# Shaping a minibinder for an Arc1-like domain

The target is the nuclear-export cofactor Arc1-like N-terminal domain-containing protein from Pentatominae.

Target sequence, possibly one domain of the protein: MGSIRLRETDEDIADLLSMQWMEYAHIYLINITPPYRSLILTELNEALSFQSYFGGNQITAADKAVFRALRHIMEQLTFQEKEKYLHLSRWCNTMQNELENSRMIQFSRSLLY

Starting binder: SEEELERILEEIIETALRKVREVRERYAGAGEEFVREKIRQVMASAIARIFFDSALFAARHGSPGDGRPIRRKYEERFRELLREELRA

A model of the two together, with the target as the first chain:
Amino acid sequence: MGSIRLRETDEDIADLLSMQWMEYAHIYLINITPPYRSLILTELNEALSFQSYFGGNQITAADKAVFRALRHIMEQLTFQEKEKYLHLSRWCNTMQNELENSRMIQFSRSLLY
Amino acid sequence: SEEELERILEEIIETALRKVREVRERYAGAGEEFVREKIRQVMASAIARIFFDSALFAARHGSPGDGRPIRRKYEERFRELLREELRA
């Protein structure tokens, strides 16, 4: 029973989904400028309304890449903006806790999510 | 309009398919798995651009949700194209 792997085609699609977000982070998020900030955050928040992570139901390299590109932007958001991007904020808090194994209290206000 | 967004996304597909042909020519002889990885990379970059351009289009037309159904249609189309390319 060590063959719970997806079919070869399903594995290729999962790889594509992960690579898609890694490419998006590398090309569009790493150099995000203020005119595009609201646009990008809105669409990322919407993408997370259907799933817990960018990689699907678990943390993947896709989530790590997006988190690294977005961390400083999320730190800059106002209280109201974080509430506006609810799914993205929830996800970001989860990623901070899972990846850094420190609360990063100056950055995250977990009681606010 | 929907028609204009579809034209934009079709051009992304055409560009991606041209890049796939270039990958096959450039890396002929590099091994099937290496070429498959490069093709996946080309397709992933195209889908990332679709995600960005669909959002930009919606913002310019003041209808942020209107591009999402078309974007999703083209995302699925790229997945089908990937299946076809990797089968060959």

All structures and binding effects here are inferred by computation, not observed in an experiment.

## Acidic patches and the centre of the interface

If a variant with the replacements R68Q and E75R were built, would it outbind the starting design? Probably not; it is predicted to fall far short. In the binder's third helix, R68 forms a salt bridge with target E43 and rests against E46, while binder E75 has no steady partner. The variant cannot be placed reliably, leaving the cause open. The start remains the parent, the best design so far, on which each round builds.

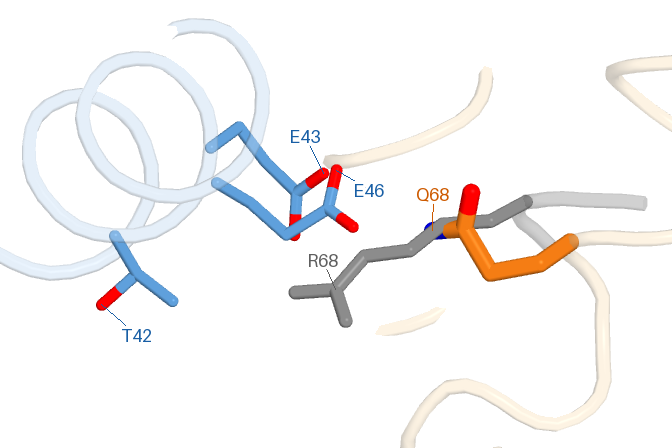
R68Q overlaid on the parent's pose near target T42, E43 and E46, with the old side chain gray, the new one orange and target residues blue. Only one of the repeated predictions is pictured each time, with dashes for its possible hydrogen bonds; a bond that most other predictions lack is treated as absent in the text.

Does binding survive R40K and F51Q intact? Yes, and it is predicted to improve. In the second helix, arginine 40 pairs with target D12, whereas lysine reaches both D12 and D15. Glutamine 51 keeps phenylalanine's contacts with target W21 and Y24 and adds a hydrogen bond to Q20. Either replacement could explain the gain, and both enter the new parent.

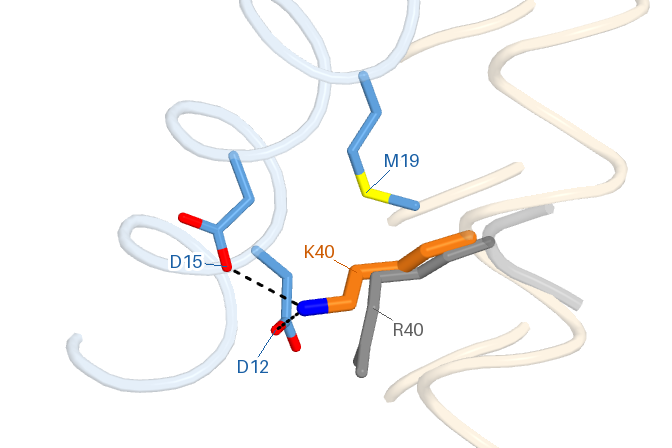
R40K beside target D12, D15 and M19.

What is the expected effect of S45E and Q51A? Essentially none, so the parent stays. Glutamate 45 keeps serine's contact with target E23 and adds I27, while alanine 51 gives up the hydrogen bond to target Q20. That bond may be dispensable, or the two changes may offset each other.

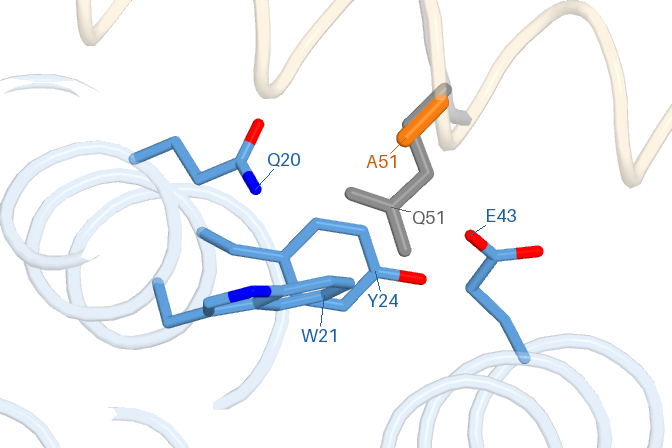
Q51A with target Q20, W21, Y24 and E43.

Would a variant carrying K40R and A48E beat the parent? Probably not; it is predicted to be far weaker and has no reliable placement. Arginine 40 is tolerated in the starting design, so suspicion falls on A48E. The alanine sits against target E23 and Y24, where glutamate would plausibly bring crowding and charge repulsion.

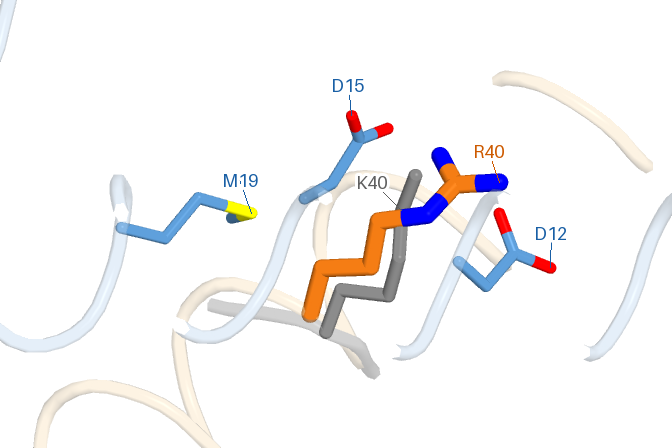
K40R overlaid on the parent's pose near target D12, D15 and M19.

Does binding hold up under R71K and R87M? No, it weakens sharply in the prediction. Lysine 71 preserves the salt bridge to target E43, and residue 87 only grazes target T9 before and after. Binder E33 comes near the like-charged target E8, but the contacts do not clearly explain so large a loss.

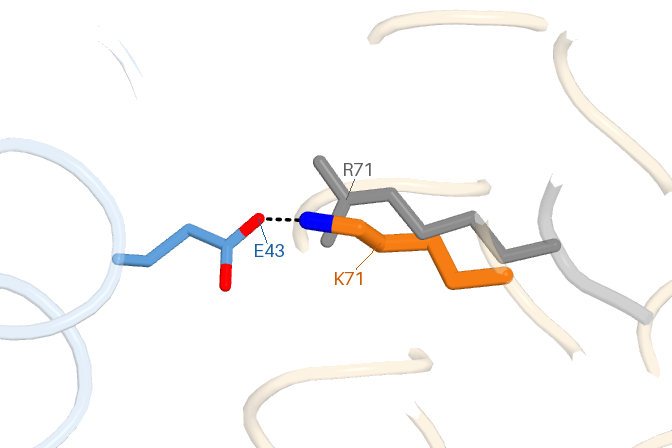
R71K beside target E43.

## The aromatic patch and the region around target D12

What should F52M and A55L do to binding? They are expected to diminish it greatly. The binder's F52 ring spans target Y24, Y28, Y36, L39 and I40, of which methionine keeps only Y24 and Y28. Leucine 55 trades alanine's packing against target L39 and E43 for glancing contacts. Poorer coverage of this hydrophobic patch is a likely cause.

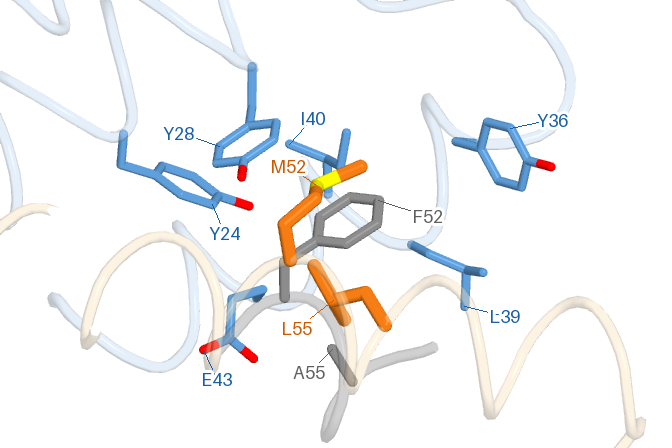
F52M and A55L among target Y24, Y28, Y36, L39, I40 and E43.

Assuming the E37D and R87Q variant were built, would it beat the parent? Probably not; they are predicted to be even, and neither replacement is kept. The shorter aspartate 37 withdraws from the like charges of target D12 and D15, and residue 87 goes from brushing target T9 to hydrogen bonding with R5. These favorable-looking changes bring no net gain.

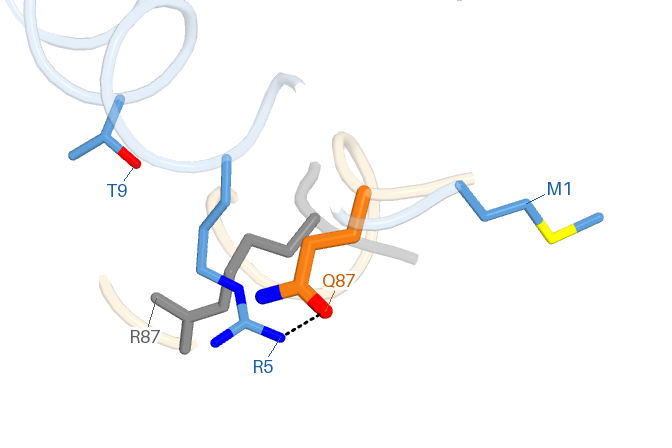
R87Q with target M1, R5 and T9.

Does binding come through K40Q and A59L intact? No, modelled binding drops steeply. Glutamine 40 still touches target M19 but cannot form lysine's salt bridges with D12 and D15. Leucine 59 meets target L39 more fully than alanine does, so the lost positive charge seems the likelier cause.

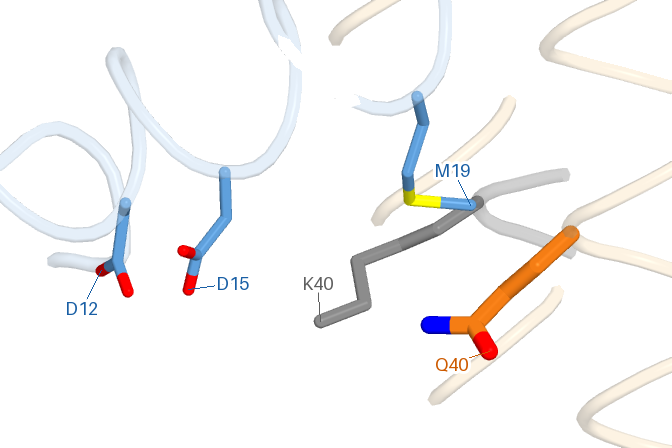
K40Q beside target D12, D15 and M19.

What is the expected effect of R36D and Q41K? Much weaker binding, with no dependable model of the complex. In the parent, R36 forms a salt bridge with target D12, while Q41 only skims target M19 and E23. Aspartate 36 would set one acid near another, plausibly turning attraction into repulsion.

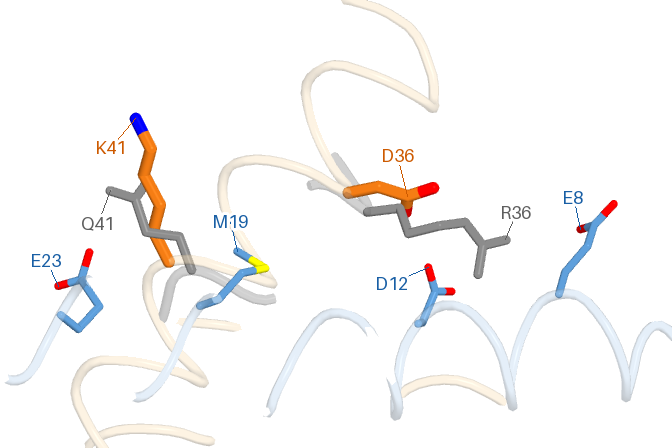
Q41K and R36D overlaid on the parent's pose near target E8, D12, M19 and E23.

Would A55L with R79V outbind the parent? Probably not; it is predicted to fall short. Valine 79 packs against target I13, which arginine only grazes. Leucine 55 reaches target Y36, L39 and I40, but binder F52 loses Y36 and L39. Both rounds containing A55L fare worse, suggesting that bulk here competes with residue 52 for room.

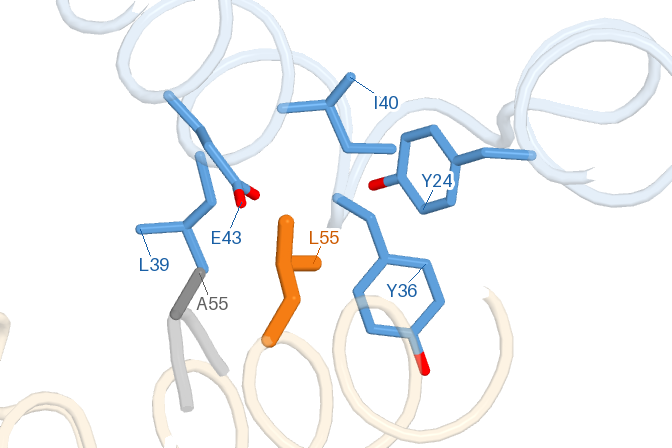
A55L among target Y24, Y36, L39, I40 and E43.

Does binding survive Q51M and R83Q intact? No, it is predicted to weaken greatly. Methionine 51 stays against target W21 and Y24 but loses the hydrogen bond to Q20. Residue 83 loses its charge while still touching target T9 and I13. Since the Q51A variant loses the same bond without a net cost, the contacts leave this drop unexplained.

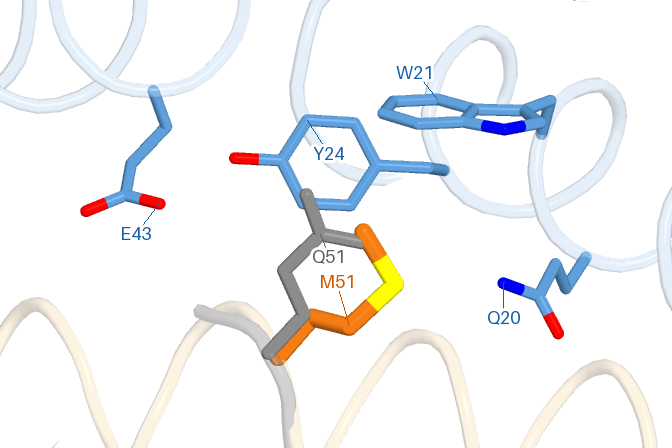
Q51M with target Q20, W21, Y24 and E43.

How should S45A and F52N affect binding? They are expected to diminish it severely, and the variant finds no convincing position on the target. Serine 45, which lies against target E23, loses only a hydroxyl. Exchanging the broad ring at binder position 52 for a small polar amide in a hydrophobic patch probably matters more.

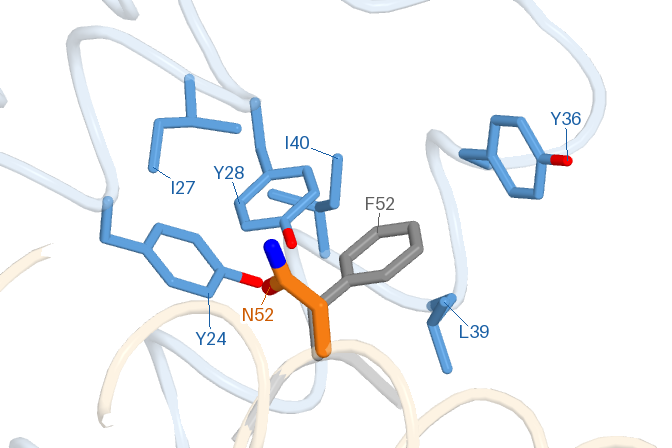
F52N overlaid on the parent's pose among target Y24, I27, Y28, Y36, L39 and I40.

## The surface from target D12 to Y28

If E37Q and L82F were made together, would the variant beat the parent? Most likely, yes; predicted binding improves. Glutamine 37 makes no steady contact but removes a negative charge near target D12 and D15. Phenylalanine 82 keeps leucine's contacts with target I13 and L16 and adds D12, while binder F78 now rests on target L16. Less repulsion and fuller packing may both help, and the pair passes into the new parent.

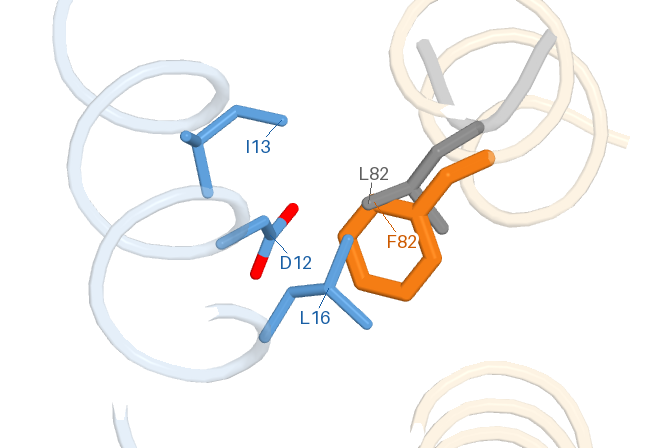
L82F beside target D12, I13 and L16.

Does binding withstand K40E and L86N? No, it is predicted to weaken drastically, and no trustworthy arrangement emerges. Glutamate 40 would face the acidic target D12 and D15 where lysine forms salt bridges, making repulsion likely. Replacing leucine 86, which also lies against target D12, may add to the cost.

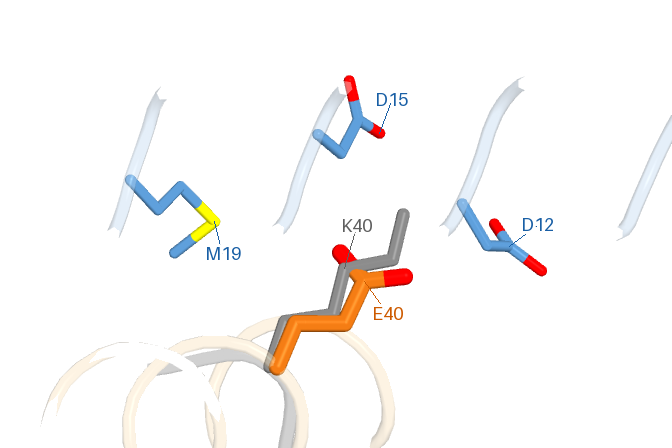
K40E overlaid on the parent's pose near target D12, D15 and M19.

What is expected of I47F and F52Y? They are expected to diminish binding. Phenylalanine 47 retains isoleucine's contacts with target L16 and Q20 and adds L17. Tyrosine 52 keeps target Y24, Y28 and I40 but loses Y36 and L39. Its hydroxyl may fit poorly, or the larger residue 47 may shift the helix.

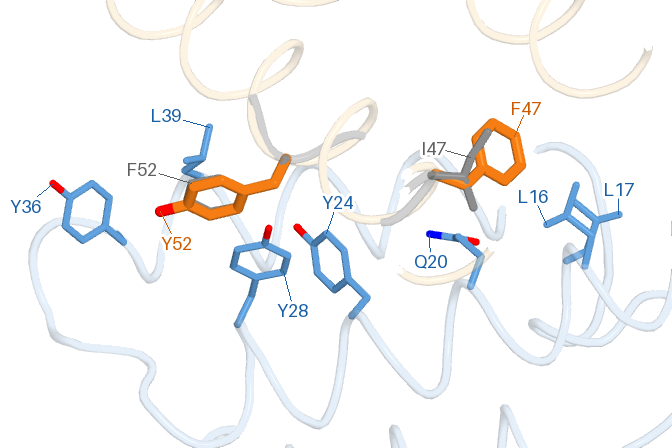
F52Y and I47F with target L16, L17, Q20, Y24, Y28, Y36 and L39.

Would a variant with L56A and F78I bind better than the parent? Probably not; the two are predicted to be level, so the parent stays. Alanine 56 loses target Y36 and only brushes L39, and isoleucine 78 lets go of target L16. Binder R36 also loses its salt bridge. These contacts may be secondary, or new packing by binder K40 and L86 may compensate.

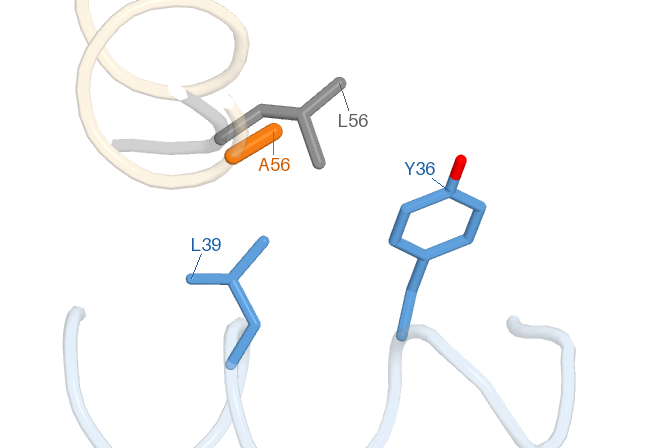
L56A beside target Y36 and L39.

Is binding preserved with F52I and R87W? No, computed binding falls sharply. Isoleucine 52 touches target Y24, I27 and Y28 but misses Y36, L39 and I40. Tryptophan 87 removes a positive charge near target R5 and hydrogen bonds to D12, so the missing ring at binder position 52 is the more plausible cause.

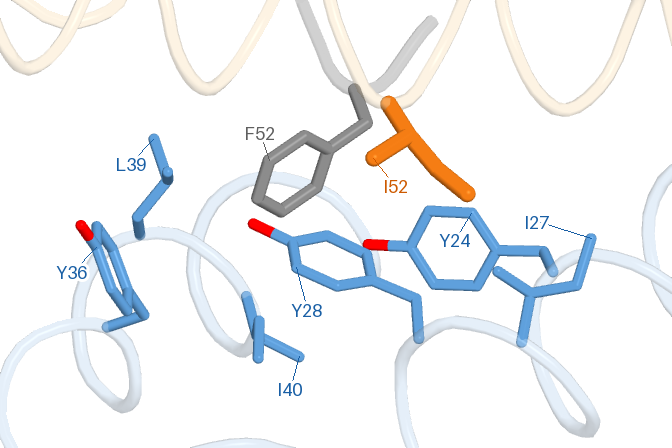
F52I among target Y24, I27, Y28, Y36, L39 and I40.

What is the expected effect of S45Y and F52Q? A large loss of binding, with the binder modelled in a different pose. Residue 45 leaves target E23 for target F50, Q51, G56 and N57. Glutamine 52 leaves the hydrophobic patch and hydrogen bonds to target S52, Y53 and R90. This fits an anchoring role for binder F52, though the bulky tyrosine could also drive the move.

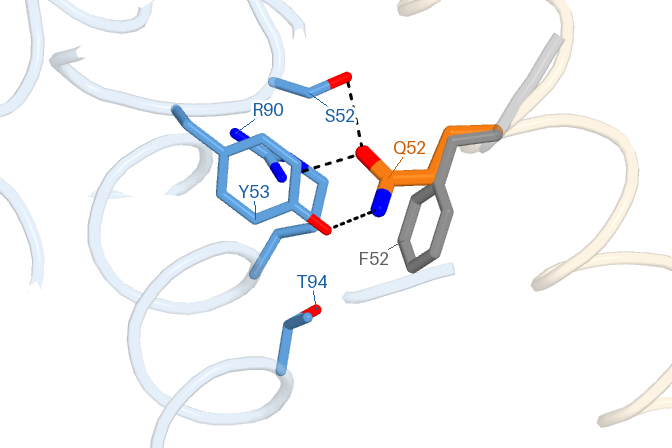
F52Q near target S52, Y53, R90 and T94, with the parent overlaid on the variant's pose.

Assuming I47S and A48L were made, would the variant beat the parent? Probably not; it is predicted to fall far short. Serine 47 hydrogen bonds to target Q20 but gives up isoleucine's packing on L16. Leucine 48 adds target Q20 and Y28 to alanine's contacts, while binder F52 loses target Y24 and I40. Lost hydrophobic contact and crowding could both contribute.

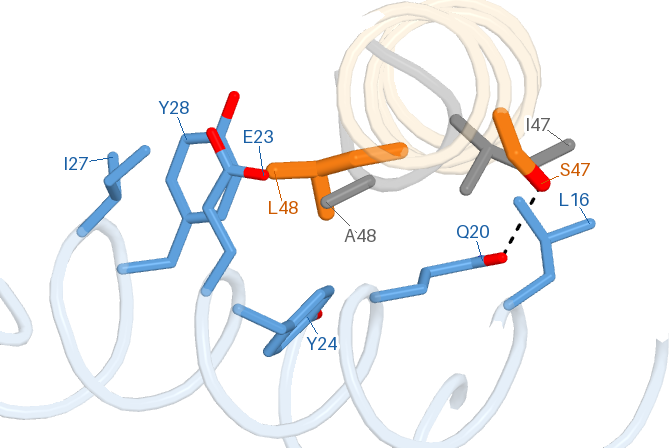
A48L and I47S with target L16, Q20, E23, Y24, I27 and Y28.

## The whole interface

The best design carries E37Q, R40K, F51Q and L82F. It is predicted to bind far better than the start, with a confidently modelled interface.

Final binder: SEEELERILEEIIETALRKVREVRERYAGAGEEFVRQKIKQVMASAIARIQFDSALFAARHGSPGDGRPIRRKYEERFRELFREELRA

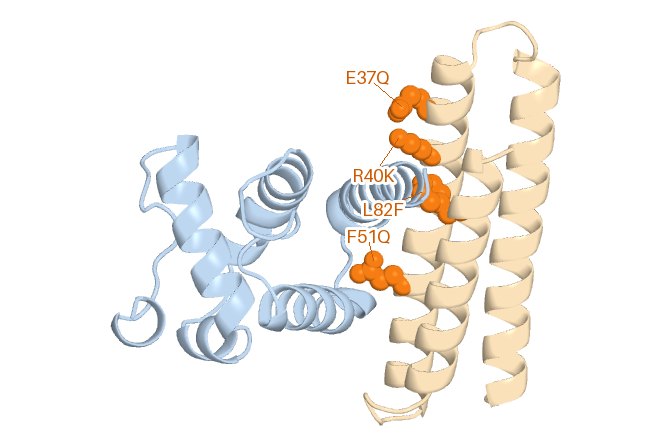
The final complex, with the target pale blue, the binder pale orange and side chains that differ from the start as orange spheres.

What does this target want from a binder? Because replacements come in pairs, the preference at any single position is an inference. The predictions most consistently favor phenylalanine at binder position 52, covering target Y24, Y28, Y36, L39 and I40. Around it they favor small alanines at 48 and 55, and isoleucine at 47 against target L16.

Near target D12 and D15, they favor positive side chains at binder positions 36 and 40, with a neutral 37 accompanied by an aromatic 82 over target I13 and L16. Glutamine suits binder position 51, although its hydrogen bond to target Q20 may not be essential. Binder arginines 68 and 71 complement target E46 and E43, while positions 56 and 78 appear more forgiving.

The predictions argue against acids facing the target's acidic residues, loss of the positive charge at 40, extra bulk at 48 or 55, and polar or non-aromatic side chains at 52.